# Refining a helical minibinder against a YolD-like protein

The starting design is an 84-residue minibinder that lays its third and fourth helices across the strands and neighbouring loops of a YolD-like protein from Paenibacillaceae. All structures and binding effects described here are computed, not measured.

Target sequence, possibly one domain of the protein: MMIPTEMQWNALLQRHATVTIHAKGQQVTGDLYNVTDEQVILIVPSKQDLFEVISRTDIDDISW

Starting binder: DEELRRALEELARALERSGSDASAAARRRALEEVEELVRTGDFDNKEFFANLSVRIQNEFADDPEVQRALRRVSRAHVRRWRAQ

Here is the predicted structure of the unmutated complex.
């Protein structure tokens, strides 16, 4: 699955899903905290639960 | 909510004492926003919370006391968020 549909985003948000996002040649794994029109916000366990903000236009692929 | 409130109060104190490279204006704004969260108890505005957290993470990166307090806030917030 490359990019979630809006319905899939909402389902992932409801269950606090863990996702892996590839963006700009980098890979970030975290729990899906929020999705806006412009950004996806993750809580990143490897960063001691700090946030990572990823621009939606930078996302190449998401796995869950 | 009490764990998160206490962690936010400690973050406010760390910001007050910070001698970081952040401008005085940046410190005042961050402090005002943290104090507003403590006063209102409104911890469900995700966009506000995340934006504030990222700003403090970046602007006070050189202050280990602020960063430690921020991580405590994040852990308390995550526990609350997951319970929903």
């Amino acid at each position: 699955m490359m990019i979630p549909t809006e319905m899939q985003w909402n389902a992932l948000l409801q269950r606090h899903a863990t996702v892996t996002i590839h963006a700009k040649g980098q890979q970030v794994t975290g729990d899906l905290y929020n999705v806006t029109d412009e950004q996806v916000i993750l809580i990143v366990p490897s960063k001691q639960d700090l946030f990572e903000v990823i621009s939606r236009t930078d996302i190449d692929d998401i796995s869950w | 909510d009490e764990e998160l409130r206490r962690a936010l109060e400690e973050l406010a104190r760390a910001l007050e004492r910070s001698g970081s490279d952040a401008s005085a204006a940046a410190r005042r704004r961050a402090l005002e926003e943290v104090e507003e969260l403590v006063r209102t108890g409104d911890f469900d505005n995700k966009e506000f919370f995340a934006n504030l957290s990222v700003r403090i993470q970046n602007e006070f990166a050189d202050d280990p006391e602020v960063q430690r307090a921020l991580r405590r806030v994040s852990r308390a917030h995550v526990r609350r968020w997951r319970a929903q």

On binder helix 3, Phe49, Ala50 and Ser53 gather around target Phe51, while Lys46 meets target Tyr33. On helix 4, Leu70 and Arg71 rest against target Leu50, and His77, Val78 and Trp81 cover the surface around target Tyr33 and Ile43. Binder Arg82 forms a salt bridge with target Asp31.

Each round makes changes to the best binder so far, called the parent.

## Helix 3 and the target's strands

In round 1, making Lys46→Leu, Phe49→Leu and Val54→Met is predicted to weaken binding greatly. Binder Leu46 stays against target Tyr33, but hydrogen-bonds through its backbone instead of a side chain. Met54 gains packing on target Phe51 and Val53, whereas Leu49 only grazes Phe51 and binder Arg71 leaves target Leu50. No single change can be blamed.

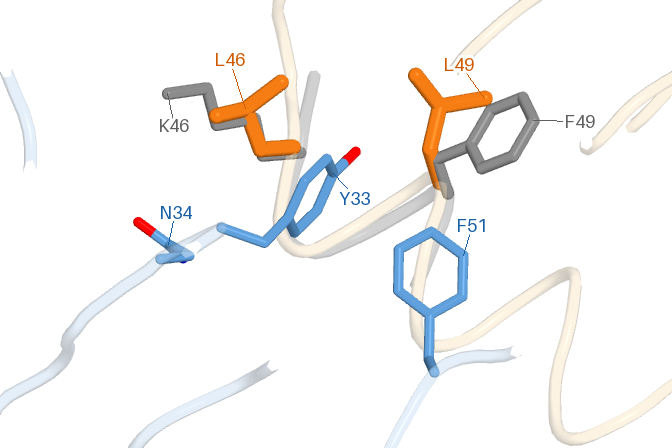
Lys46→Leu and Phe49→Leu near target Tyr33, Asn34 and Phe51, with old side chains gray, new ones orange and target residues blue. Throughout, dashed lines are the polar contacts of just the one model drawn; some don't hold up in repeat predictions, and the text doesn't count them.

Round 2's variant, Arg27→Lys, Glu47→Met and Phe49→Leu, is predicted to bind more tightly than the parent and replaces it. Binder position 27 makes no lasting target contact, and Leu49 again has little. Where Glu47 only skims the surface, Met47 settles on target Thr36 and Ile41, making its nonpolar chain a plausible source of the gain. Binder Gln57 also gains hydrogen bonds to target Lys47 and the Phe51 backbone, and binder Ser74 meets target Leu50.

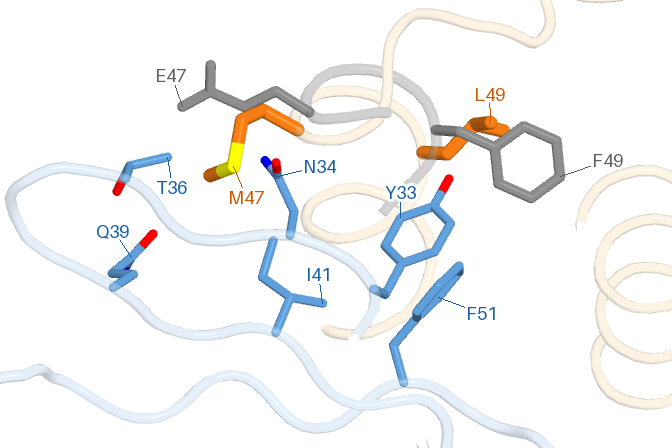
Glu47→Met and Phe49→Leu near target Tyr33, Thr36, Ile41 and Phe51.

All told, Val54→Asn in round 3 gives weaker predicted binding. In this parent the valine lies against target Phe51 and Val53, while asparagine finds no stable partner. Lost hydrophobic contact probably accounts for the cost in this setting.

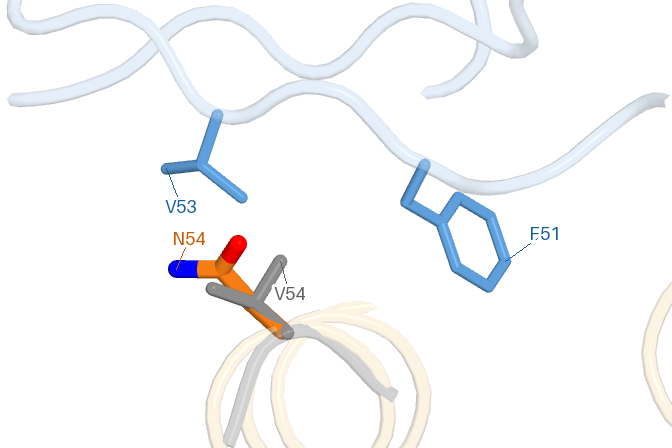
Val54→Asn beside target Phe51 and Val53.

## Along helix 4

Engineered into the parent in round 4, Leu70→Tyr, Arg75→Tyr and Arg82→Glu sharply loosen predicted binding. The parent's Leu70 touches target Leu50, its Arg75 is peripheral, and its Arg82 pairs with target Asp31. The variant cannot be placed reliably, so crowding by tyrosine and repulsion between acids are only possible explanations.

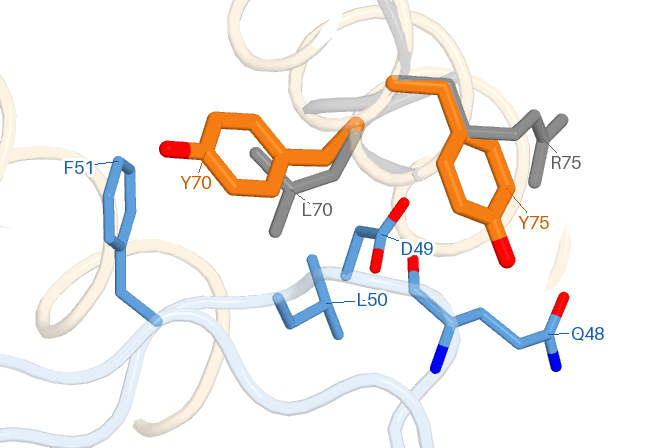
Arg75→Tyr and Leu70→Tyr laid onto the parent's pose, near target Gln48, Asp49, Leu50 and Phe51.

If Leu49→Phe, Val78→Glu and Arg82→Glu are made, as in round 5, the binder is expected to bind far worse. No dependable complex emerges. Glutamates replace both the valine on target Ile43 and Asp49 and the arginine at target Asp31, plausibly putting negative charge against an already acidic patch.

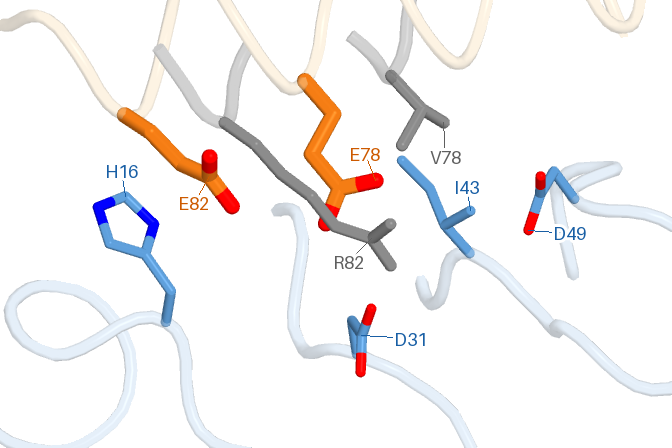
Val78→Glu and Arg82→Glu near target His16, Asp31, Ile43 and Asp49.

## Around target Leu50 and Phe51

Round 6's variant, Leu49→Phe, Ser53→Met and Gln57→Lys, is modelled as binding less tightly than the parent. Phe49 and Met53 both contact target Phe51. Lys57 trades glutamine's hydrogen bond to target Lys47 for a salt bridge with target Glu52. These reasonable-looking contacts do not explain the decline.

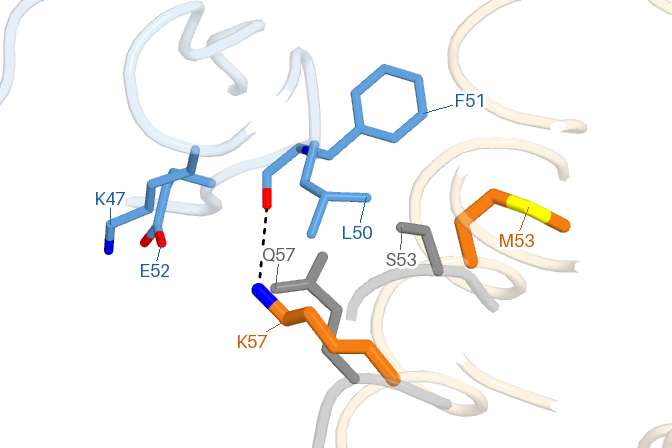
Gln57→Lys and Ser53→Met near target Lys47, Leu50, Phe51 and Glu52.

Taken together, Leu49→Phe, Val54→Asn and Gln57→Arg in round 7 strengthen predicted binding, and all are carried forward. Phe49 regains packing on target Phe51, and Asn54 exchanges valine's packing for a hydrogen bond to that residue's backbone. Arg57 stays on target Leu50 without glutamine's hydrogen bonds, while binder Leu70 and Arg71 lose their hold on target Leu50 and Gln48. Since Asn54 alone is unfavorable in round 3, its value seems to depend on its neighbours.

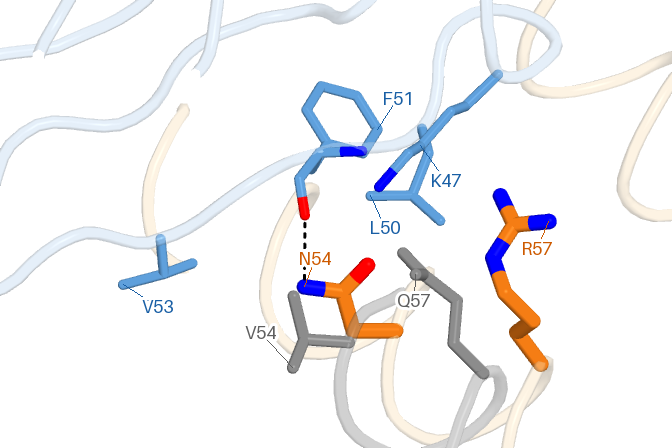
Gln57→Arg and Val54→Asn near target Lys47, Leu50, Phe51 and Val53.

Introduced in round 8, Ser53→Ala, Asn54→Leu and Val78→Thr loosen predicted binding. Ala53 and Thr78 keep their predecessors' partners, though threonine brings a hydroxyl near nonpolar target Ile43. Leu54 touches target Phe51 but loses the backbone hydrogen bond. Elsewhere, binder Arg57 and Arg71 gain hydrogen bonds while Ala50 and Arg57 lose some packing, so the cause is unclear.

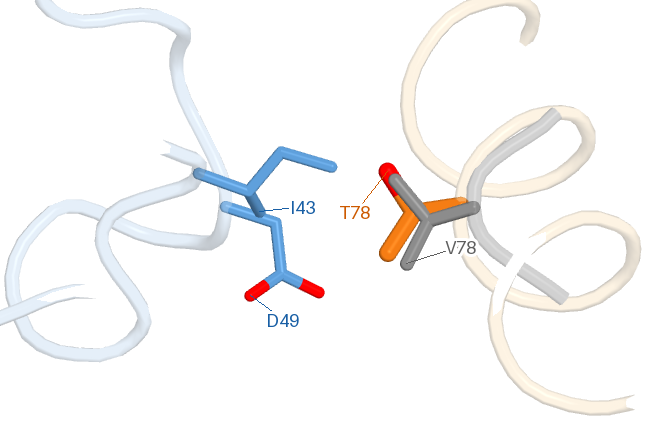
Val78→Thr beside target Ile43 and Asp49.

With Ser74→Val in round 9, the binder is expected to bind better, and this variant becomes the parent. The serine has no persistent contact at this stage, whereas valine reaches target Phe51. This lone change earns the credit, probably by adding nonpolar cover from helix 4 to a ring that helix 3 already engages.

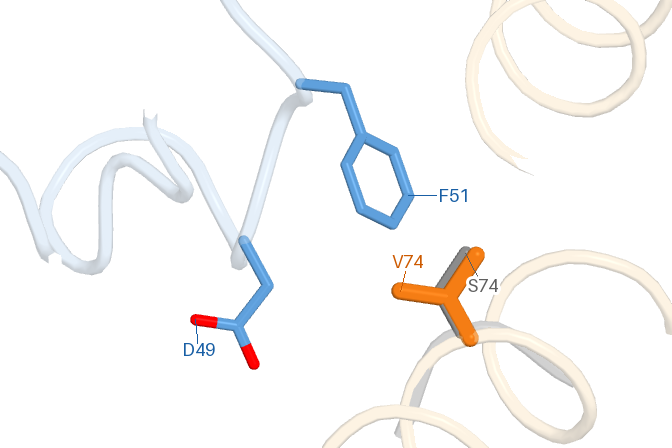
Ser74→Val near target Asp49 and Phe51.

## Between target Tyr33 and Leu50

Round 10's variant, Lys46→Gln, Phe49→Tyr and Ala50→Val, has lower predicted affinity than the parent. Gln46 and Tyr49 retain the old partners, and Val50 adds contact with target Tyr33. However, binder Asn54 loses its hydrogen bond and Arg57 leaves target Leu50. Extra bulk may shift helix 3, costing contacts farther along it.

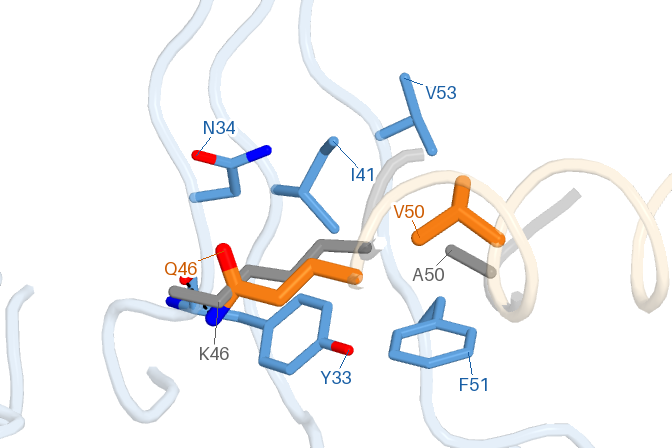
Ala50→Val and Lys46→Gln near target Tyr33, Asn34, Ile41 and Phe51.

Overall, Arg57→Met, Val74→Ala and Val78→Ala in round 11 leave predicted binding much weaker. The variant's position on the target is uncertain. In the parent, Arg57 leans on target Leu50, Val74 on target Phe51, and Val78 on target Ile43 and Asp49. Trimming both valines plausibly strips important packing from helix 4, though the arginine's loss may contribute.

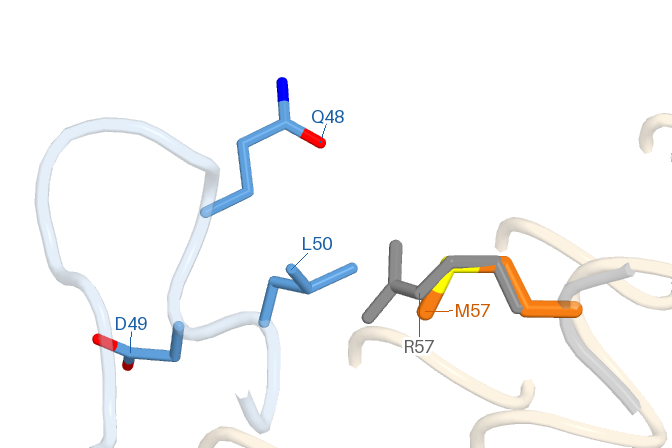
Arg57→Met laid onto the parent's pose, near target Gln48, Asp49 and Leu50.

Built into the parent in round 12, Lys46→Ala leaves predicted binding about the same, and the lysine is kept. Alanine still touches target Tyr33 and Asn34 but loses the hydrogen bond to the Tyr33 backbone. That bond apparently contributes little.

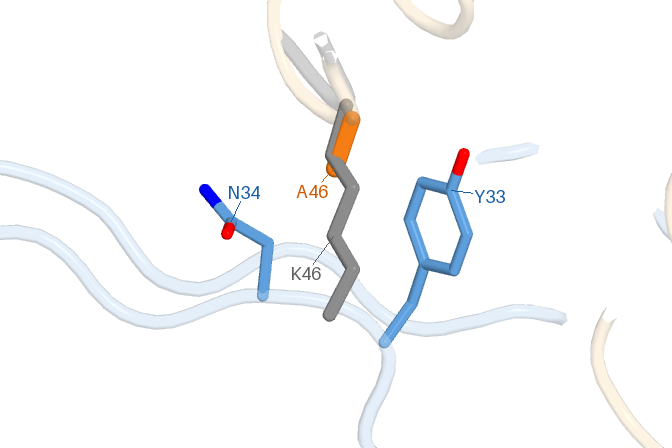
Lys46→Ala beside target Tyr33 and Asn34.

## The end of helix 4 and target Asp31

If Arg82→Glu is made alone, as in round 13, predicted binding becomes far worse. The arginine's salt bridge with target Asp31 is no longer possible, and no convincing bound arrangement remains. Replacing attraction with repulsion is the likely cause, and it could be enough to explain rounds 4 and 5 too.

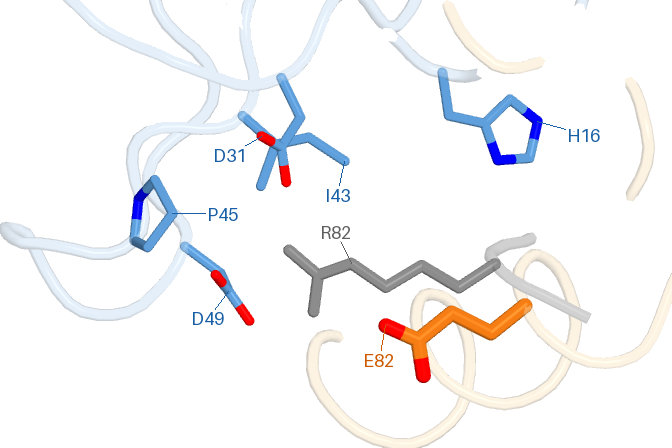
Arg82→Glu laid onto the parent's pose, near target His16, Asp31, Ile43 and Asp49.

Round 14's variant, Asn54→Gln, Arg71→Tyr and Trp81→Phe, is predicted to bind far less tightly than the parent. Its contacts cannot be read with confidence. The parent's Trp81 spans target His16, Asp31, Leu32, Tyr33 and Ile43, a surface that a smaller ring may not cover. Lengthening Asn54 could also disturb its hydrogen bond, while Arg71 only brushes target Gln48 to begin with.

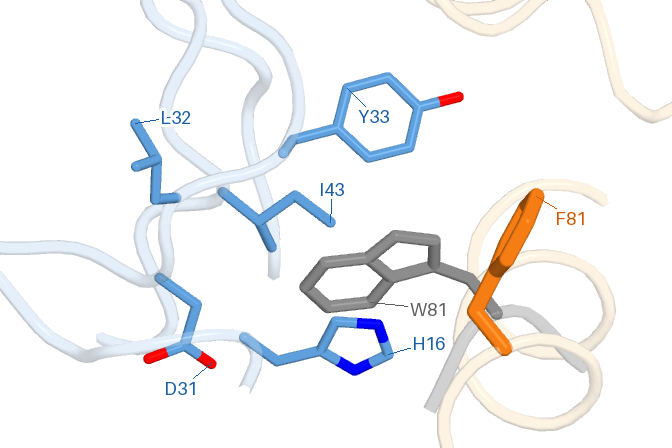
Trp81→Phe laid onto the parent's pose, among target His16, Asp31, Leu32, Tyr33 and Ile43.

All told, Met47→Gln, Ser53→Val and Trp81→Leu in round 15 greatly reduce computed affinity. Gln47 swaps packing on target Ile41 for hydrogen bonds to target Asn34 and Gln39, and Val53 stays on target Phe51. Of tryptophan's partners, Leu81 keeps only target Tyr33. This again suggests that the broad ring matters, although no round changes it alone.

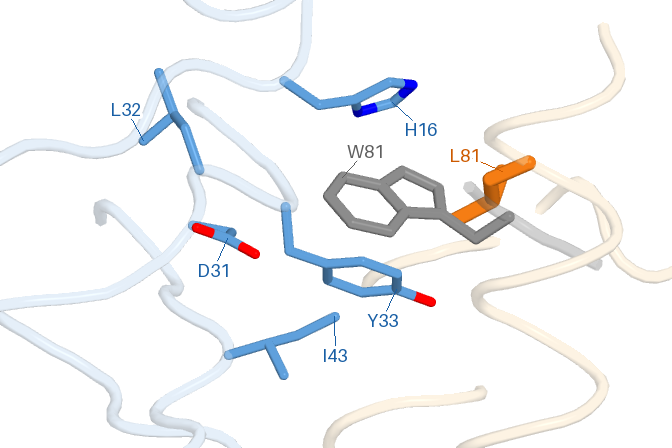
Trp81→Leu among target His16, Asp31, Leu32, Tyr33 and Ile43.

## Helix 3 over target Ile41 and Phe51

Engineered into the parent in round 16, Phe49→Glu, Ala50→Leu and Arg82→Glu severely loosen predicted binding. The variant has no trustworthy placement. It removes an aromatic partner of target Phe51 and adds bulk where alanine meets target Ile41, but the charge reversal at binder position 82 could account for the result by itself.

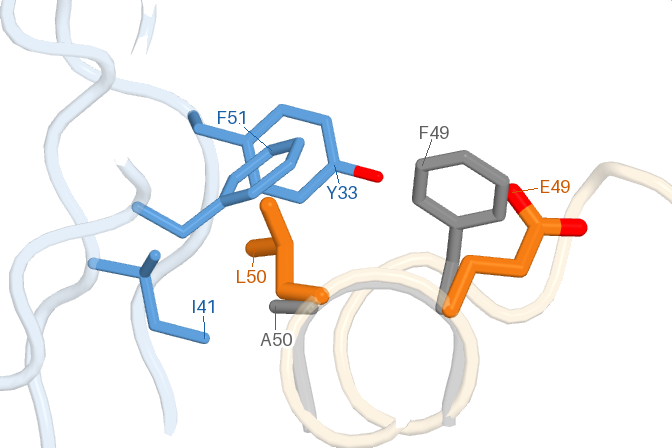
Ala50→Leu and Phe49→Glu laid onto the parent's pose, near target Tyr33, Ile41 and Phe51.

With Ala50→Ser, Arg57→Lys and Arg71→Lys in round 17, the binder is expected to bind worse. Ser50 still meets target Ile41 and Phe51, Lys57 stays on target Leu50, and Lys71 gains a hydrogen bond to target Gln48. The contacts show no obvious loss, though burying serine's hydroxyl between nonpolar side chains may be costly.

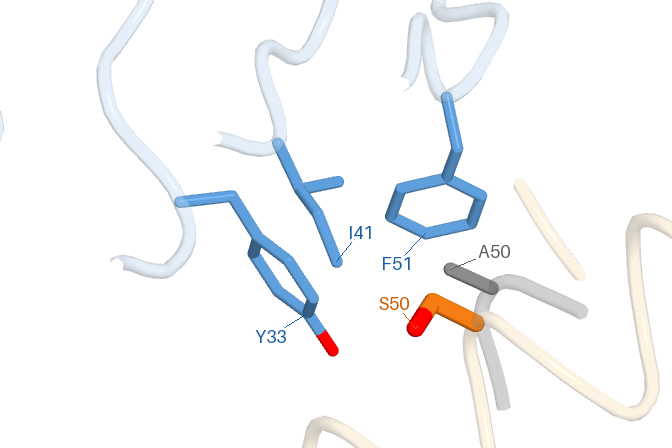
Ala50→Ser near target Tyr33, Ile41 and Phe51.

## The whole interface

The best design is the one from round 9, predicted to bind far better than the start through a confidently modelled interface. It carries Arg27→Lys, Glu47→Met, Val54→Asn, Gln57→Arg and Ser74→Val, with position 49 back at its original phenylalanine.

Final binder: DEELRRALEELARALERSGSDASAAAKRRALEEVEELVRTGDFDNKMFFANLSNRIRNEFADDPEVQRALRRVVRAHVRRWRAQ

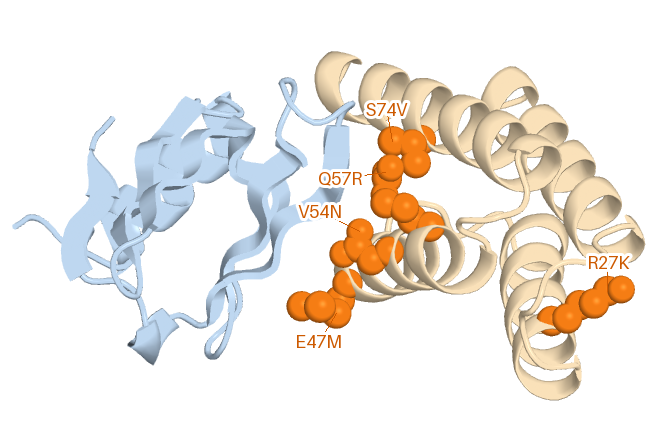
The final complex, with the target pale blue, the binder pale orange and side chains that differ from the start as orange spheres.

The predictions favor a binder that surrounds target Phe51 and covers target Ile41. The clearest gain comes from a compact nonpolar valine at binder position 74. Combined changes suggest, less firmly, methionine at 47, a small alanine at 50, and Phe49, Asn54 and Arg57 as a set that provides packing and a backbone hydrogen bond. Binder position 46 tolerates alanine.

At the end of helix 4, the predictions favor nonpolar Val78 on target Ile43, the broad ring of Trp81 beside target Tyr33, and positive Arg82 opposite target Asp31. They argue most directly against an acid at binder position 82, and more tentatively against shrinking positions 78 and 81, making 78 polar, or adding bulk or polarity at 50.